# Side-chain replacements in a nanobody against ninG

The target was the protein ninG, with this sequence: MIPFKPKKKKCRNTECRSEFIAQRPMQVACGVPCAMALTRKANERKRAEQAKKERADTRAAKAKIKRRGDYVKDAQEAFNAFIRERDHSEPCISCGRYHTGQYHAGHYRTVGSHPELRFDERNCHKQCAPCNNHKSGNIVEYRINLVRKLGAESVEWLEGPHEAKHYAVEELVAITKLYRAKRRELVKVREGGRANGSQEAP

Its site was largely helical, with small hydrophobic patches set among charged side chains. The binder was a nanobody (VHH), which began as: QVQLVESGGGLVQAGGSLRLSCVVSGSVSSIIFMGWYRQAPGKQRELVAAILSKGETVYVDSVKGRFTISKDNAKKTVYLQMNSLKPEDTADYFCNLDTRRGGFREVWGQGTQVTVSS

Residues are numbered sequentially along each chain, without an antibody numbering scheme. In the starting model, the binder's CDR2 and neighbouring framework lay along the target helix from Glu170 to Glu185, while CDR3 reached target Lys182 and Val189. All structures and outcomes here were computed, and none was measured in an experiment. Each replacement was made on the working design, meaning the best one so far.

## Leu52→His

Leu52→His, in CDR2, made predicted binding much weaker than in the starting design. The leucine had rested against target Ala181 and Lys182, whereas the histidine variant could not be placed reliably. A polar ring was probably a poor partner for an alanine methyl and the aliphatic stem of a lysine.

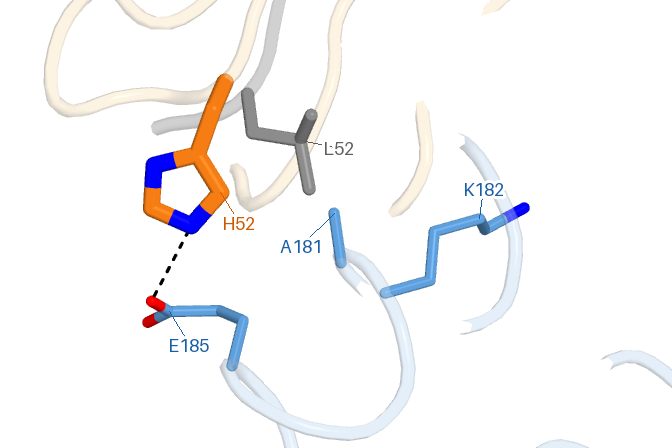
Leu52→His beside target Ala181, Lys182 and Glu185, with the old side chain gray, the new one orange and target residues blue. Here and below, any dashes link polar atoms that lie close in one sampled model; the discussion ignores those that don't recur across predictions.

## Glu56→Lys

Given Glu56→Lys, also in CDR2, binding was expected to diminish. The glutamate had formed a salt bridge with target Arg184, and the variant had no well-defined binding mode. Reversing the charge presumably removed an attraction that helped position the loop.

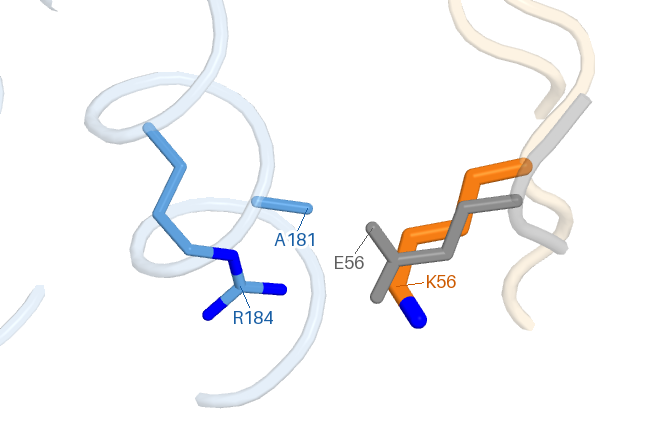
Glu56→Lys with target Ala181 and Arg184.

## Arg100→Tyr

The predicted affinity with Arg100→Tyr, in CDR3, exceeded that of the working design, and the replacement was kept. Arginine had leaned on target Val189; tyrosine covered Leu186 as well. Those target residues lie about a helical turn apart, forming a hydrophobic patch that a ring probably suited better than a flexible, charged chain.

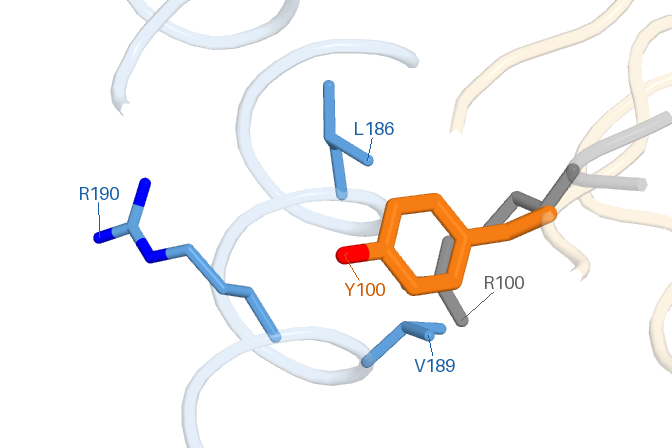
Arg100→Tyr with target Leu186, Val189 and Arg190.

## Ser53→Tyr

With Ser53→Tyr installed in CDR2, the nanobody was modelled as a poorer binder. Serine had hydrogen-bonded to target Glu185, which tyrosine only grazed, and binder Gln44 lost its hydrogen bond to the backbone of target Glu163. Tyrosine also has a hydroxyl, but likely held it too far out to substitute.

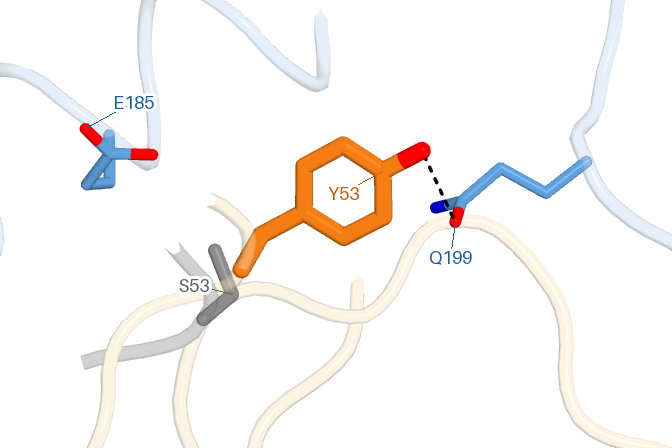
Ser53→Tyr with target Glu185 and Gln199.

## Phe104→Tyr

Phe104→Tyr, in CDR3, left the computed grip on the target about the same and was not kept. Either ring lay against target Phe82 and Arg86. Tyrosine added target Leu186 and binder Ile32 reached target Val189, but binder Gln44 let go of target Glu163 and Lys165, so gains and losses may have cancelled.

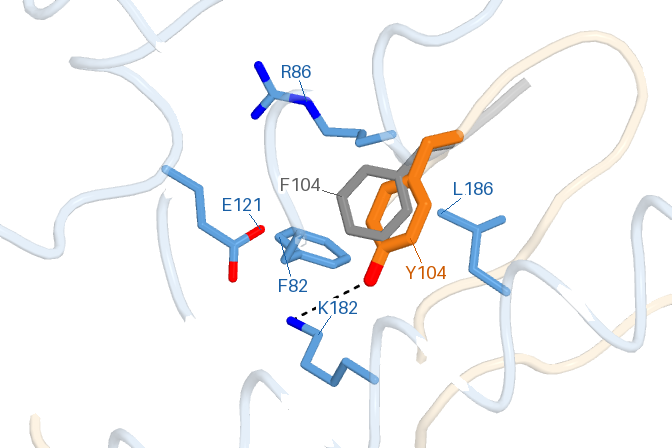
Phe104→Tyr with target Phe82, Arg86, Glu121, Lys182 and Leu186.

## Glu56→Met

For Glu56→Met, predicted binding deteriorated sharply relative to the working design. Methionine could not sustain the salt bridge to target Arg184, and no dependable complex emerged. Since neutral and positive replacements both hurt, losing the carboxylate was the likely common cause, though the contacts did not explain why methionine cost more.

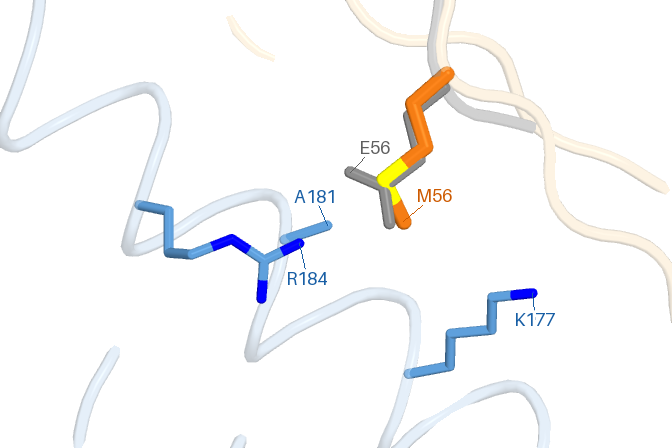
Glu56→Met laid onto the earlier design's pose, with target Lys177, Ala181 and Arg184.

## Leu52→Phe

Given Leu52→Phe, the model expected improved binding, and this became the working design. The ring met the same target residues as leucine had in the preceding working design: Ala181, Lys182 and Glu185. Nearby, binder Ser53 gained a hydrogen bond to target Lys188, the binder's Thr57 backbone bonded to target Lys177, and binder Val58 reached target Leu178. The broader nonpolar surface may have seated all of CDR2 more snugly.

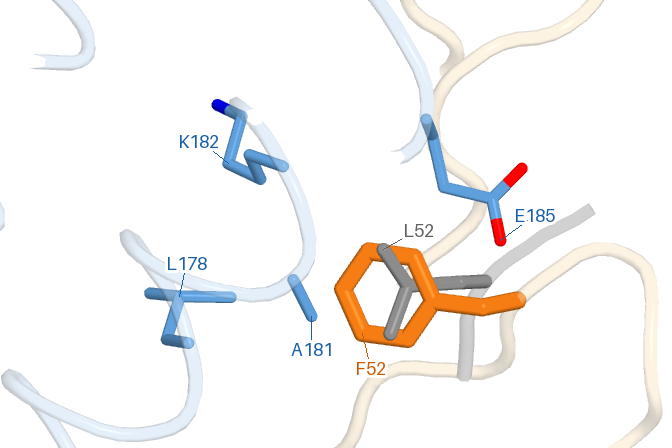
Leu52→Phe with target Leu178, Ala181, Lys182 and Glu185.

## Phe104→Asp

The computed affinity with Phe104→Asp trailed far behind that of the working design. The ring that had lain against target Phe82 and Arg86 was gone, and the binder's placement became uncertain. An acid might seem a natural partner for that arginine, but aromatic surface apparently mattered more.

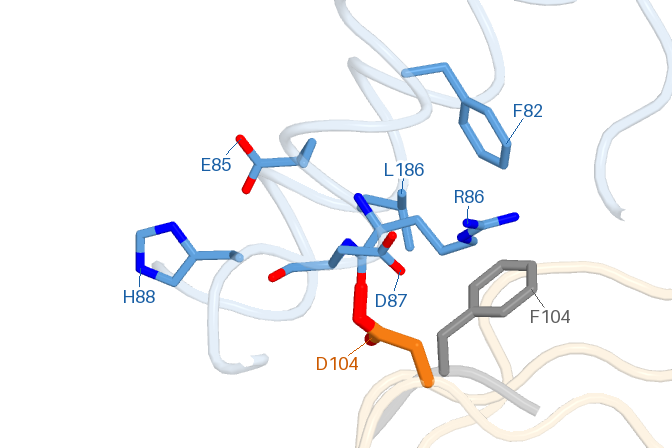
Phe104→Asp with target Phe82, Glu85, Arg86, Asp87, His88 and Leu186.

## Phe52→Asp

With Phe52→Asp in place, the nanobody was predicted to be a far inferior binder. Aspartate gave up target Ala181 and Lys182 and put its negative charge beside target Glu185. The binder shifted, bringing its Phe33 onto target Ala181 and Glu185 but breaking its Glu56 salt bridge and Thr57 hydrogen bond. As with histidine, the result suggested a need for nonpolar bulk, probably compounded here by repulsion.

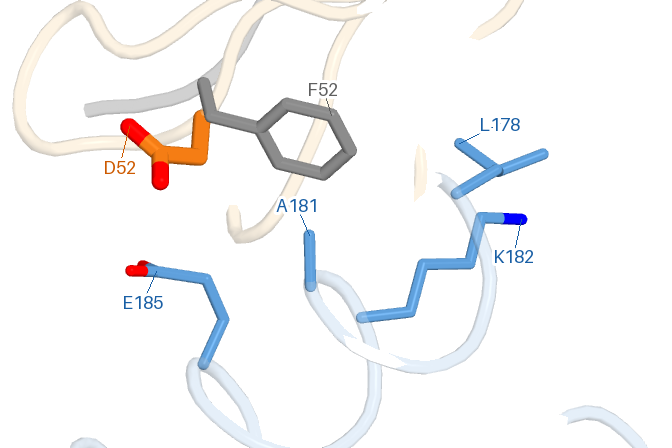
Phe52→Asp with target Leu178, Ala181, Lys182 and Glu185.

## Ile31→Val

Ile31→Val, in CDR1, made little difference to modelled binding, and isoleucine stayed. Both side chains merely brushed target Val189, so trimming a methyl group presumably sacrificed little. Binder Lys54 no longer sat near the like-charged target Lys188, without evident benefit.

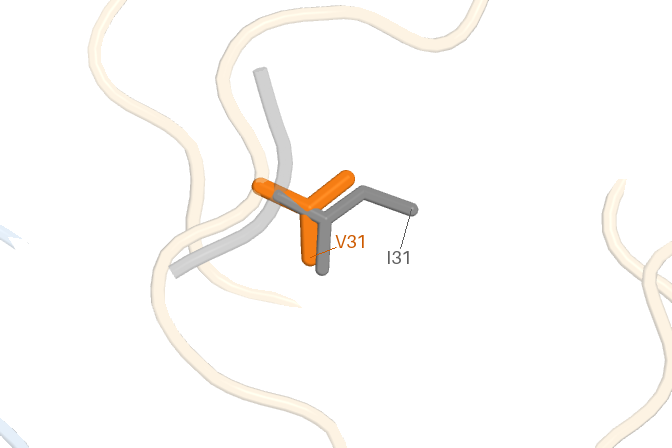
Ile31→Val, with no target residue close enough to be drawn.

## Ile32→Thr

For Ile32→Thr, next along CDR1, predicted binding weakened against the working design. Isoleucine had touched target Glu185 and Leu186, and threonine retained only Glu185. The CDR2 contacts that had arrived with binder Phe52 also disappeared, although binder Gln44 regained its hydrogen bond. The shorter, more polar side chain probably could not cover the target leucine.

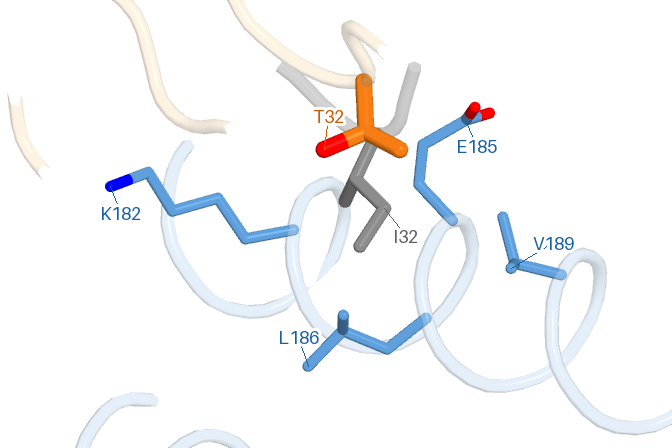
Ile32→Thr with target Lys182, Glu185, Leu186 and Val189.

## Arg101→Ser

Given Arg101→Ser, in CDR3, binding was expected to strengthen, and the serine was carried forward. Neither residue made a lasting contact with the target. The only new proximity was between binder Arg45 and target Arg122, which share a charge, so the contacts did not account for the gain.

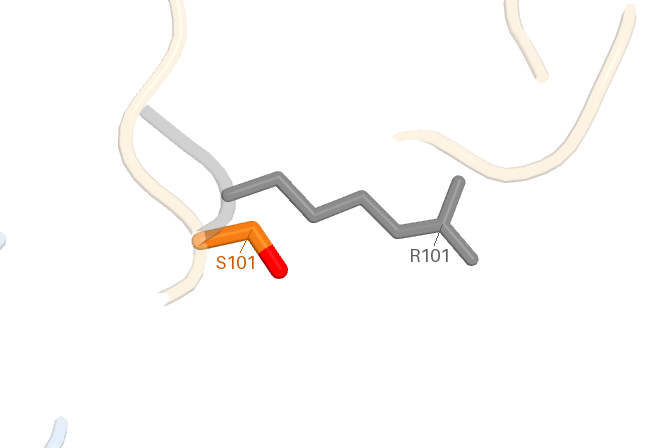
Arg101→Ser, with no target residue near enough to be shown.

## Tyr59→Arg

The predicted affinity with Tyr59→Arg, at the end of CDR2, fell below that of the working design. Both residues only skimmed target Ala174, and nothing else changed at the interface, leaving the loss unexplained.

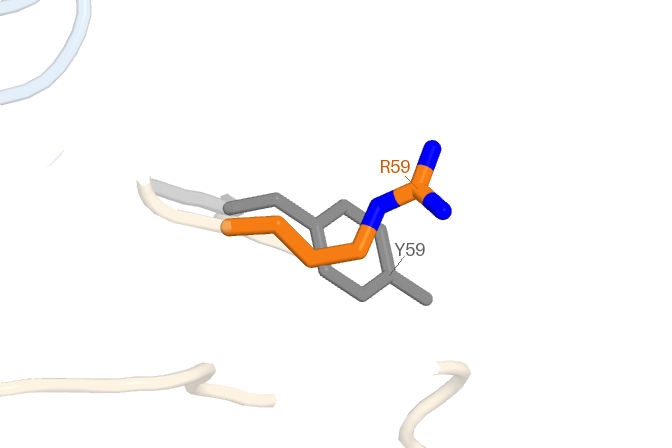
Tyr59→Arg, with no target residue within drawing range.

## Ser30→Arg/Phe33→Ala/Thr99→Ile/Phe104→Tyr

With Ser30→Arg/Phe33→Ala/Thr99→Ile/Phe104→Tyr installed, the nanobody was computed to be a better binder and became the working design. In CDR1, Arg30 kept serine's contact with target Val189 and added a hydrogen bond to its backbone. Ala33 lost the phenylalanine's hold on target Leu178 and scarcely reached Lys182. In CDR3, Ile99, like threonine before it, had no consistent partner, while Tyr104 stayed against target Phe82 and Arg86, left Leu186, and hydrogen-bonded to Glu121 and Lys182.

The binder also moved. Its Gln44 re-engaged target Glu163 and Lys165 and its Leu47 met target Ala174, while its Lys43 lost a salt bridge to target Glu163 and its Thr57 released target Lys177. No single replacement could be credited. Phe104→Tyr alone had been neutral earlier, so its new bonds may have depended on the altered surroundings.

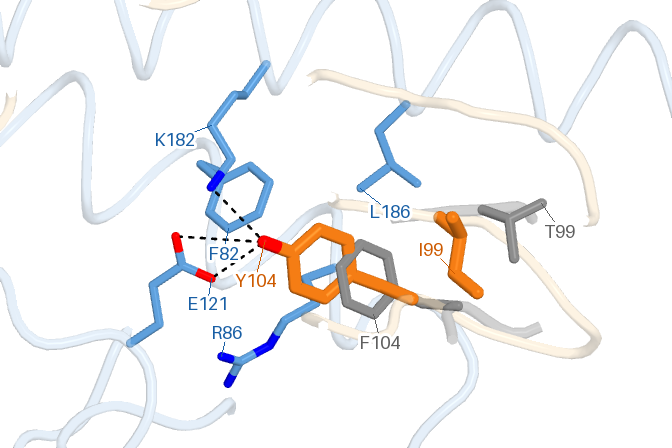
Phe104→Tyr/Thr99→Ile with target Phe82, Arg86, Glu121, Lys182 and Leu186.

## Ile32→Leu

Ile32→Leu left predicted binding essentially level and was not adopted. Leucine preserved the contacts with target Glu185 and Leu186, consistent with a need for hydrophobic bulk that threonine had not met. Binder Phe52 picked up target Leu178 and binder Tyr104 reached target Leu186, while binder Arg30 lost its hydrogen bond.

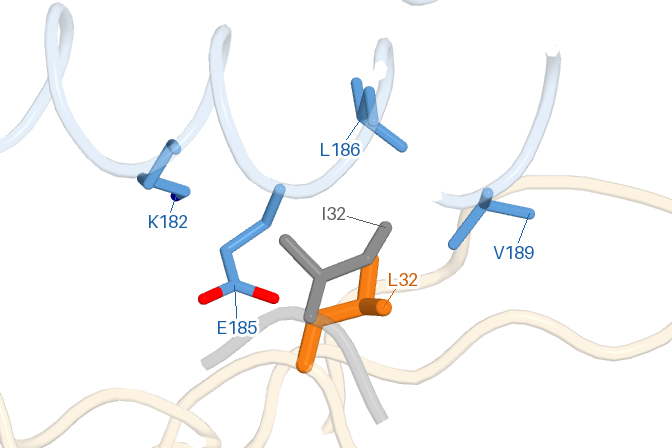
Ile32→Leu with target Lys182, Glu185, Leu186 and Val189.

## The resulting design and the target's preferences

The best design carried Ser30→Arg/Phe33→Ala/Leu52→Phe/Thr99→Ile/Arg100→Tyr/Arg101→Ser/Phe104→Tyr. It was predicted to bind far better than the starting nanobody, through a confidently modelled interface.

Its sequence was: QVQLVESGGGLVQAGGSLRLSCVVSGSVSRIIAMGWYRQAPGKQRELVAAIFSKGETVYVDSVKGRFTISKDNAKKTVYLQMNSLKPEDTADYFCNLDIYSGGYREVWGQGTQVTVSS

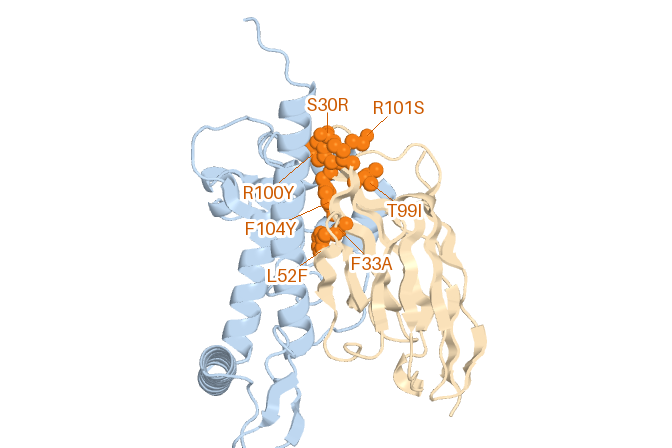
The whole final complex, with the target pale blue, the binder pale orange and side chains that differ from the start as orange spheres.

The predictions favored hydrophobic and aromatic side chains along the target helix: phenylalanine at binder position 52 over target Ala181 and Lys182, tyrosine at 100 over target Leu186 and Val189, and isoleucine or leucine at 32 beside target Leu186. Against target Phe82 and Arg86, they favored an aromatic ring at binder position 104.

Around that packing, they favored well-placed polar partners, notably binder Glu56 for target Arg184 and the small binder Ser53 for target Glu185. The salt bridge from binder Asp98 to target Lys182 and the framework contacts near target Glu170 and Ala174 were also present in the best design, but were never tested directly. Serine was preferred to arginine at binder position 101, and tyrosine to arginine at 59, for reasons the contacts did not reveal.

By these predictions, the binder changes to avoid were histidine or aspartate at 52, aspartate at 104, a bulky ring at 53, a small polar residue at 32, and loss of the acid at 56.